# Side-chain replacements in a minibinder against a Paenibacillus acetyltransferase

The target was a GNAT family N-acetyltransferase from Paenibacillus.

Target sequence: MEHWYIWQPKVTNALKTINDQLYHKLAADFSLIMGAEVSVSILKHEDSWKICYQAPHSESDLFTFIFSLYDPAKKEYLYSGFEIEEPTIDIHKLLVLPQGQGLATQIIYKFLEKMTEMQSFSRIVLRAESKDEAKFWQRFGFQFKARTSPYLPAMSLNLKPDIGKSKSLHVNIRYKSI

Starting binder sequence: SFSELFKRALEEGGSVEKLYKMSVEEMMELIRKYVKKFFDMDPDDEEDLRDLAEYIYRDVDFEYNFKVKR

Predicted starting complex, target first:
């Protein structure tokens, strides 16, 4: 598959490298939330980077968080149906155990805080695997894509330098005391 | 649910490695008989079946490359 790369003034920093130290520091933040050591694996692809967080690396993973980082690529599409015309984070998997303790919520708030501060990506996209998962993502301000599959609906969240007030992102002091 | 469908696809395919090596069309045929049960999806709706098969492949691709437990 050939990708059309559009040169853009603010894309040069994301074209060839990522800030590895940021993602390693984020693993430390996730470790504090999970109460267990979180490791990170970074795999470079031609037009994307894949990031995988895991904790612990025993037989029963307590935490798995996987996403990809895409540079703009004209006329290319993600599996979610979103065009890659802007810097995009694509979330593939979030598993957090034990359930029902708000850990997943804390992980996503921390992630959104850091990605918003970094200002390297303009949106996050995903596909919900159930109605309950869609409701989970909606609490953070993710919205359904128009004309999306009823079985695996695509959702997105717009990241902007001034996003602190998105409908479901009531980011506040709740995360500073962790 | 997707989790149930994925588990069944893995059982039918034999391994993450075997699923990773399938074409989208092979994945579609692997899951066709389960999509009504787990998604109330018409197994003859080729567009929706392909979309689901491509999504399974994406998930398999991550498990294969990162050796993540499902």
């Amino acid at each position: 598959m050939e990708h059309w790369y559009i040169w853009q003034p603010k894309v040069t920093n994301a074209l060839k490298t990522i800030n590895d130290q940021l993602y390693h520091k984020l693993a430390a933040d996730f470790s504090l939330i999970m109460g267990a050591e979180v490791s990170v694996s970074i795999l470079k692809h031609e037009d994307s980077w894949k990031i995988c967080y895991q904790a612990p690396h025993s037989e029963s993973d307590l935490f798995t968080f996987i996403f990809s980082l895409y540079d703009p690529a004209k006329k290319e599409y993600l599996y979610s149906g979103f065009e890659i015309e802007e810097p995009t984070i694509d979330i593939h998997k979030l598993l957090v155990l034990p359930q029902g303790q708000g850990l997943a919520t804390q992980i996503i708030y921390k992630f959104l805080e850091k990605m918003t501060e970094m200002q390297s990506f303009s949106r996050i996209v995903l596909r919900a695997e159930s109605k309950d998962e869609a409701k989970f993502w909606q609490r953070f301000g993710f919205q359904f894509k128009a004309r999306t599959s009823p079985y695996l609906p695509a959702m997105s969240l717009n990241l902007k330098p001034d996003i602190g007030k998105s409908k479901s992102l009531h980011v506040n002091i709740r995360y500073k005391s962790i | 649910s997707f989790s149930e469908l994925f588990k069944r696809a893995l059982e039918e395919g034999g391994s993450v490695e075997k699923l990773y090596k399938m074409s989208v069309e092979e994945m579609m045929e692997l899951i066709r008989k389960y999509v009504k049960k787990f998604f109330d999806m018409d197994p003859d709706d080729e567009e929706d079946l392909r979309d689901l098969a491509e999504y399974i492949y994406r998930d398999v691709d991550f498990e294969y490359n990162f050796k993540v437990k499902r």

All structures and effects here were computed rather than measured, each effect reflecting how a model rated the predicted interface.

## F39Q

The F39Q replacement, in the binder's third helix, had a strongly negative predicted effect relative to the starting baseline. Phe39 had rested against target Tyr151, which glutamine only grazed, and binder Leu52 also lost its contact with target Leu152. A flexible polar amide was probably a poor substitute for a flat, nonpolar face beside the tyrosine ring.

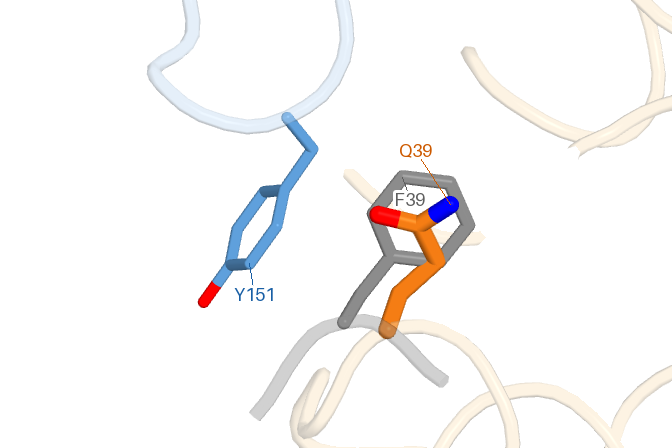
F39Q is shown beside target Tyr151, with the old side chain in gray, the new one in orange and the target in blue. Dashes in these pictures mark polar contacts in a single prediction; some don't hold up in repeat predictions, and the text doesn't count them.

## F66V

With F66V in the fourth helix, the candidate was less likely to bind, by the model. Phe66 had spanned the target's strand residues Ser41, Leu43, Lys50 and Cys52, whereas valine reached only Cys52. The binder shifted, separating its Phe62 from target Lys50 and His92, and its Asn65 from target Leu43. Valine appeared too small to cover this patch.

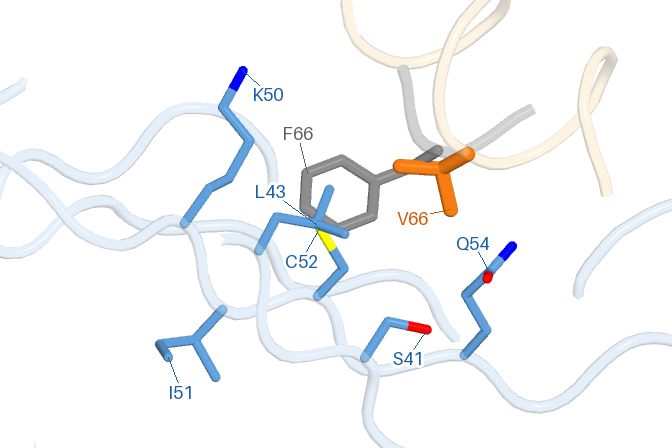
F66V is drawn with target Ser41, Leu43, Lys50, Cys52 and Gln54.

## F66N

Asparagine at the same position, F66N, also had a negative predicted effect. It merely brushed target Leu43 and Cys52, and the binder again moved, losing the same contacts from its Phe62 and Asn65. Since a small hydrophobic residue and a small polar one both fell short, the loss of the broad ring was the likely common cause.

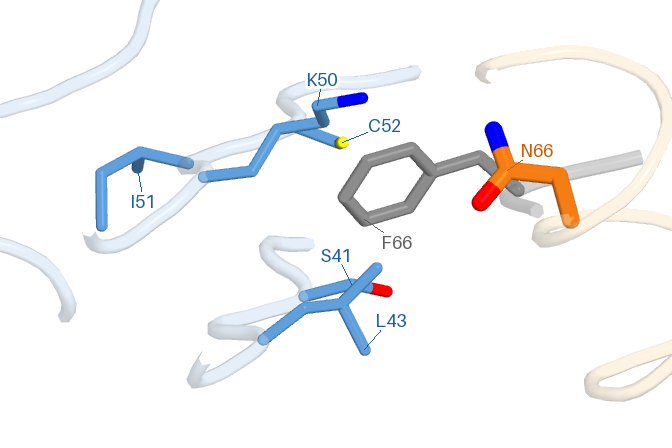
F66N appears among target Ser41, Leu43, Lys50 and Cys52.

## D51V

The model judged D51V, in the fourth helix, more likely to bind, and it became the baseline. Asp51 had formed a salt bridge with target Arg127; valine gave this up and lay against target Leu152. Binder Asp48 gained a hydrogen bond to target Ser149, while binder Phe2 lost touch with target Glu129. A close approach of like charges, between binder Arg70 and target Lys93, also disappeared. Exposed salt bridges compete with water and often contribute little, so nonpolar contact may have been worth more here, though the changes elsewhere could also have helped.

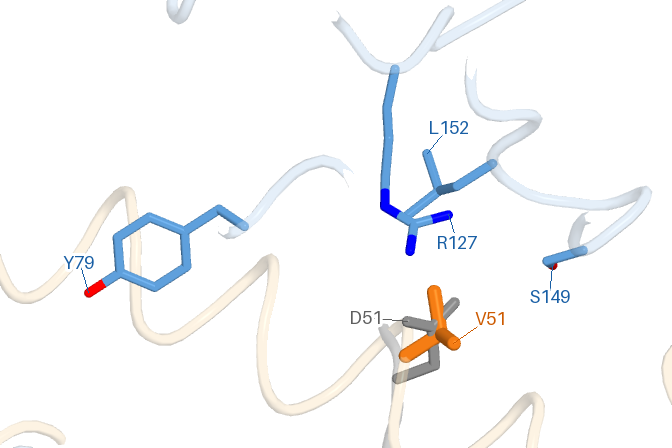
D51V is shown with target Tyr79, Arg127, Ser149 and Leu152.

## F39W

Enlarging the third-helix ring through F39W gave a negative predicted effect against the new baseline. Tryptophan met target Tyr151 just as phenylalanine had, so the contacts did not explain the decline. The site may have preferred phenylalanine's particular size and shape.

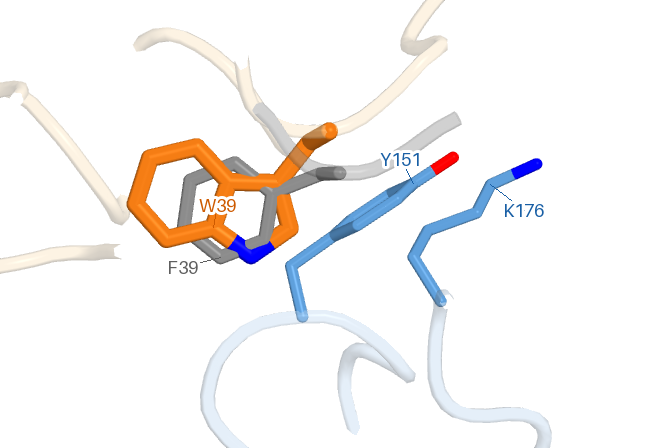
F39W is drawn with target Tyr151 and Lys176.

## M41Q

The M41Q candidate, altered in the loop after the third helix, was far less likely to bind according to the model. Methionine's nonpolar contact with target Tyr151 became a hydrogen bond, and the binder settled differently, bringing its Leu52 against that tyrosine. An amide must shed water to make such a bond, which may have left too little gain to repay the lost hydrophobic contact.

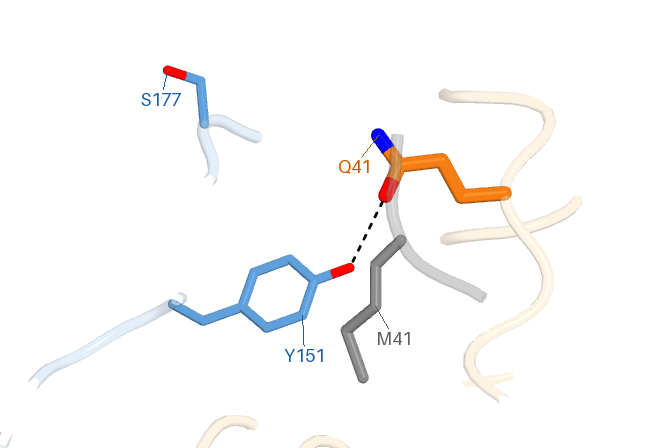
M41Q appears with target Tyr151 and Ser177, the old binder overlaid on the new pose.

## R70Y

At the binder's C-terminus, the predicted effect of R70Y was strongly negative. In this baseline Arg70 formed a salt bridge with target Glu129. Tyrosine instead leaned on target Lys93 and Leu95, the binder moved, and its Asp59 paired with target Lys93. These new contacts apparently did not compensate for the lost charge pair and the altered pose.

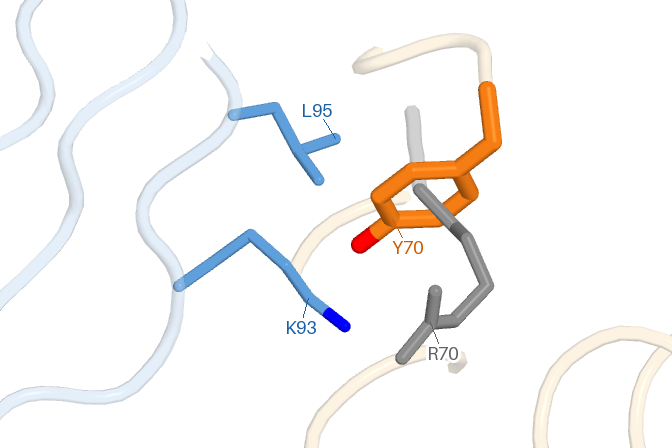
R70Y is shown with target Lys93 and Leu95, the old binder superimposed on the new pose.

## R58T

R58T, in the fourth helix, left the prediction essentially unchanged and was not adopted. Arg58 had touched target Tyr79 and His92, hydrogen-bonded to the latter's backbone and formed a salt bridge with target Glu129. Threonine kept only the Tyr79 contact. Why losing so much cost so little was not evident from the contacts.

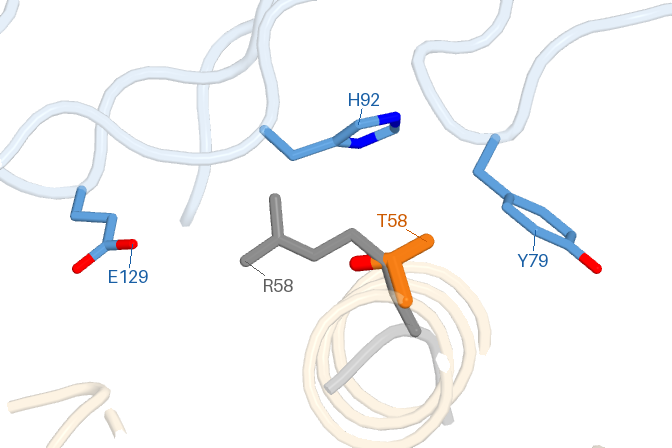
R58T is drawn beside target Tyr79, His92 and Glu129.

## K69R

The conservative replacement K69R, in the binder's tail, was about neutral in the model, and Lys69 stayed. The backbone hydrogen bond to target Lys93 persisted, as might be expected of a main-chain interaction. Arginine added a hydrogen bond to the backbone of target Glu59, and the backbone of binder Lys37 gained one to target Lys176, without evident benefit.

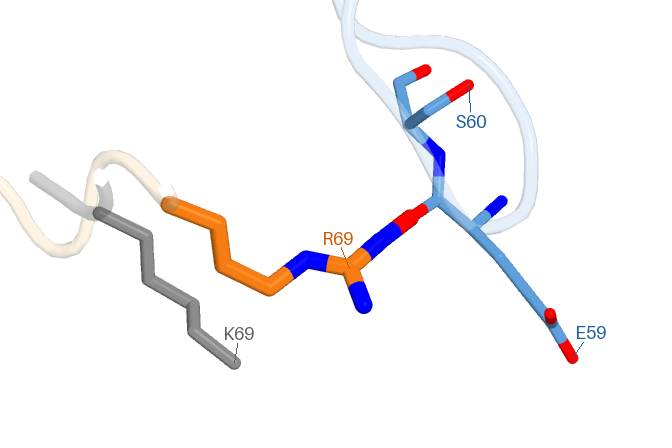
K69R appears near target Glu59 and Ser60.

## F62D

F62D, in the fourth helix, had a positive predicted effect and joined D51V in the baseline. Phe62 had lain against target Lys50, Ile66 and His92. Aspartate kept the Ile66 and His92 contacts while forming a salt bridge with Lys50 and a hydrogen bond to His92. The pose adjusted, bringing binder Phe66 onto target Ile66, though also placing binder Arg70 near the like charge of target Lys93. A carboxylate probably suited a site bordered by lysine and histidine because it could engage their polar groups directly.

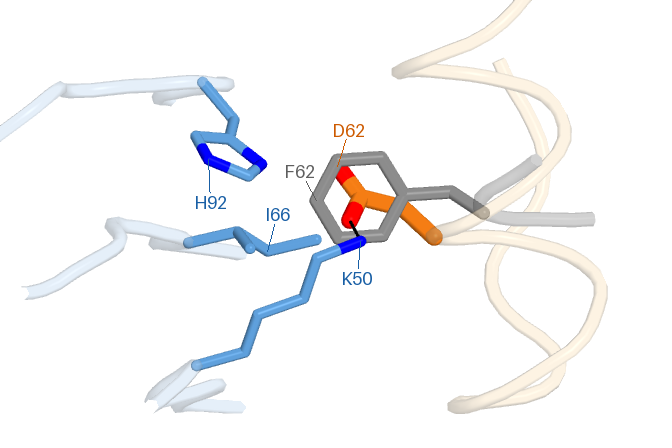
F62D is shown among target Lys50, Ile66 and His92.

## E54W

By the model, the candidate carrying E54W in the fourth helix was about as likely to bind as the baseline, which stood. Glu54 had only skimmed target Tyr79, whereas tryptophan lay against target Trp4, Trp7 and Tyr79. Binder Arg70 also drew away from target Lys93. Both changes looked favorable, leaving the lack of improvement unexplained.

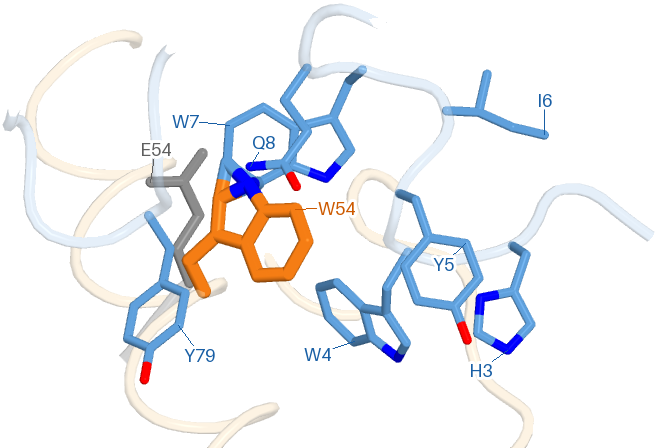
E54W is drawn with target Tyr79 and the target stretch from His3 to Gln8.

## F38Y

Adding a hydroxyl in the third helix with F38Y made no appreciable predicted difference, and it was not kept. Phe38 had made glancing contact with target Lys176, and tyrosine found no lasting partner. The position seemed too peripheral for so small a change to matter.

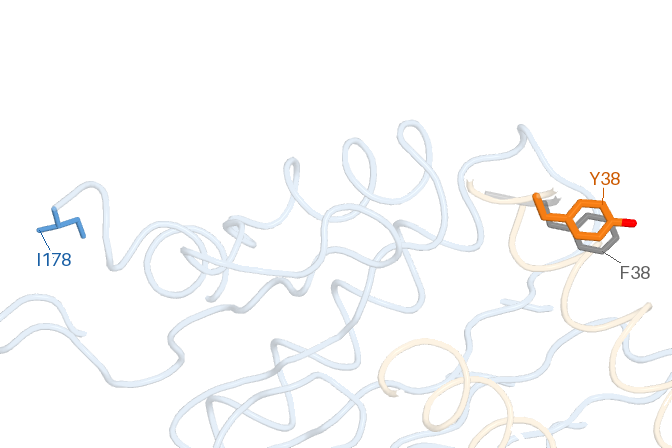
F38Y appears with target Ile178.

## Y57M

The predicted effect of Y57M, in the fourth helix, was positive, and it was carried forward with D51V and F62D. Neither tyrosine nor methionine held a persistent contact with the target. Elsewhere, binder Val51 lost a contact with target Ser149, and binder Arg70 no longer sat close to target Lys93. Relief of that repulsion was a doubtful explanation, since E54W had produced it without benefit. The contacts left this gain unexplained.

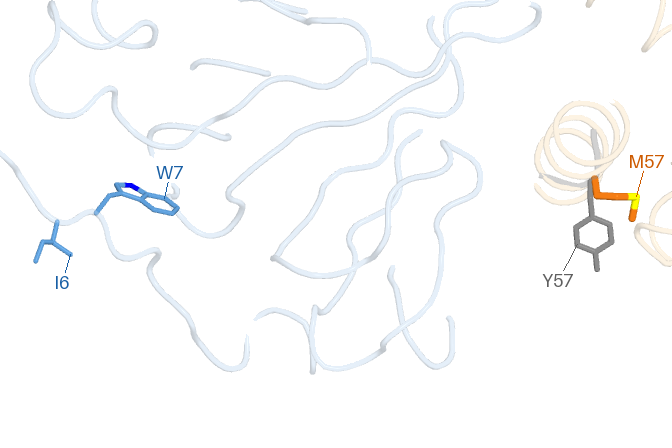
Y57M is shown with target Ile6 and Trp7.

## F66L

Leucine in the fourth helix, F66L, made binding less likely in the model. Phe66 by now covered target Ser41, Leu43, Lys50, Cys52 and Ile66, while leucine touched only target Cys52 and Gln54. In the shifted pose, binder Glu63 gained a salt bridge with target Lys93, but the tail loosened: binder Val68 left target Gln54 and Ile66, and binder Lys69 lost its backbone hydrogen bond. As with valine and asparagine, the missing ring seemed to affect how neighboring residues were seated.

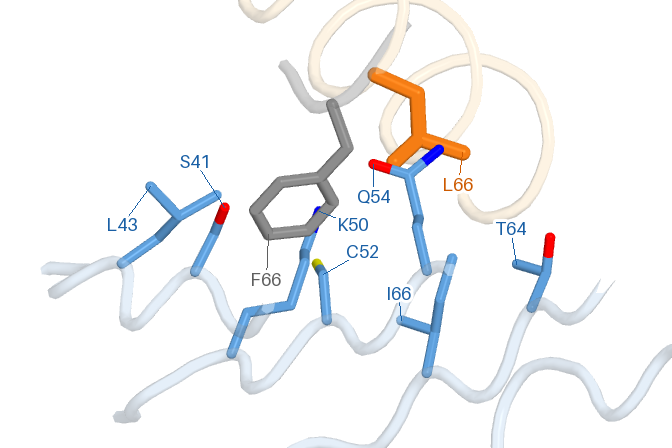
F66L is drawn among target Ser41, Leu43, Lys50, Cys52, Gln54 and Ile66.

## D62M

Returning a nonpolar side chain to this fourth-helix site, with D62M, had a negative predicted effect. Methionine touched target Ile66, His92 and Lys93 but lacked aspartate's salt bridge to target Lys50 and hydrogen bond to His92. Among other changes, binder Phe2 parted from target Glu129, and binder Glu54 from target Tyr79. Aspartate had now outperformed two hydrophobic residues, suggesting that its polar interactions were what mattered.

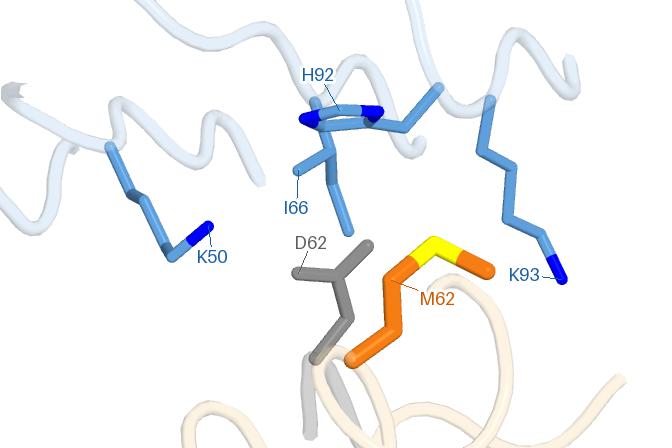
D62M appears beside target Lys50, Ile66, His92 and Lys93.

## F39P

The model rated F39P, in the third helix, far less likely to bind. The contact with target Tyr151 vanished with nothing in its place, and binder Val68 lost touch with target Gln54. Proline lacks both an aromatic face and the backbone amide hydrogen used in helical bonding, so it may have disturbed the helix as well as the interface.

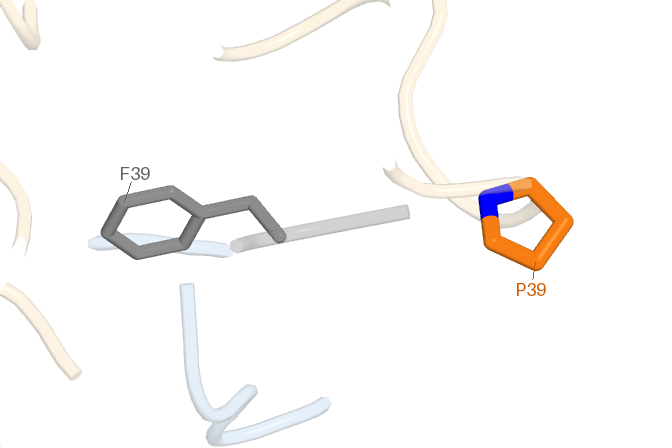
F39P is shown with the old binder overlaid on the new pose and no target residue near enough to draw.

## L52Y

A strongly negative predicted effect followed from L52Y in the fourth helix. Tyrosine retained leucine's contact with target Leu152, reached target Tyr151 and hydrogen-bonded to its backbone. However, binder Val51, Val68 and Arg70 lost their respective contacts with target Leu152, Gln54 and Glu129. The larger ring may have crowded this target loop, gaining local contacts at the expense of the wider fit.

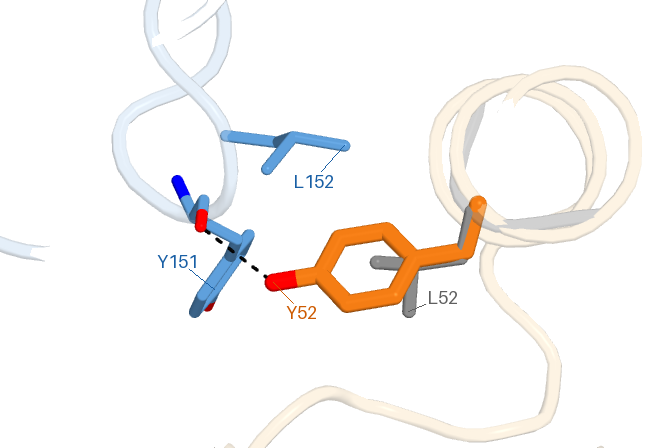
L52Y is drawn with target Tyr151 and Leu152.

## R58S

R58S, in the fourth helix, lowered the modelled likelihood of binding. In this baseline Arg58 lay along target Tyr79 and His92, bonded to the His92 backbone and paired with target Asp90. Serine scarcely reached His92. Binder Val68 and Lys69 also lost contacts, and binder Arg70 approached target Lys93 again. Threonine may have been tolerated because it kept the Tyr79 contact, although the two replacements were made on different baselines.

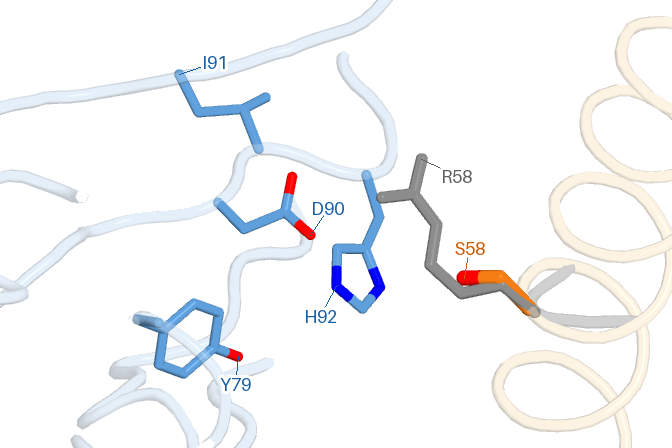
R58S appears with target Tyr79, Asp90, Ile91 and His92.

## D51V+F62D+Y57M

The best design combined D51V+F62D+Y57M. By the model, it was far more likely to bind than the starting binder, and its interface was predicted with confidence.

Final binder sequence: SFSELFKRALEEGGSVEKLYKMSVEEMMELIRKYVKKFFDMDPDDEEDLRVLAEYIMRDVDDEYNFKVKR

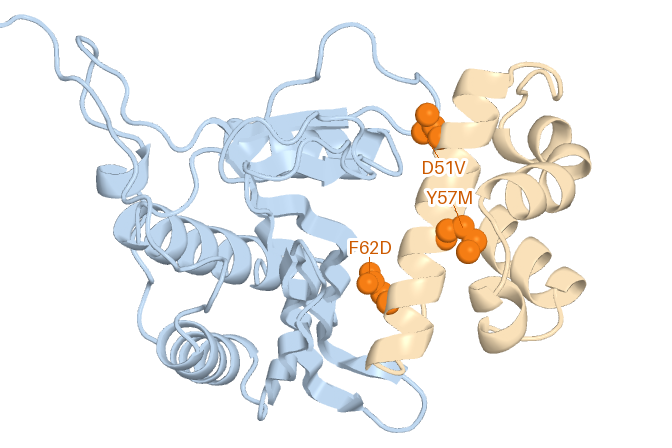
The whole final complex shows the target in pale blue and the binder in pale orange, with the side chains of D51V+F62D+Y57M as orange spheres.

## What the predictions favored

At the target's Tyr151 and Leu152 loop, the predictions favored closely fitted hydrophobic side chains: binder Phe39 and Met41 against the tyrosine, and binder Val51 and Leu52 against the leucine. Binder Asp48 and Tyr55 added hydrogen bonds to target Ser149 and Glu129, respectively, but were never varied.

On the target's strands, the preferred binder residues were a broad phenylalanine ring at position 66 and an aspartate at 62, facing target Lys50 and His92. Binder position 58 appeared to need enough side chain to reach target Tyr79. Arginine, paired with target Glu129, was preferred to tyrosine at binder position 70, and methionine was favored at 57 without a clear structural reason.

The predictions argued against glutamine at binder positions 39 and 41, proline or tryptophan at 39, tyrosine at 52, serine at 58, nonpolar residues at 62 and smaller side chains at 66. Extra contacts from positions 54 and 69 brought no predicted gain, and new hydrogen bonds from 41 and 52 accompanied large losses. How well a side chain's shape and chemistry matched its site seemed a better guide than how many contacts it added.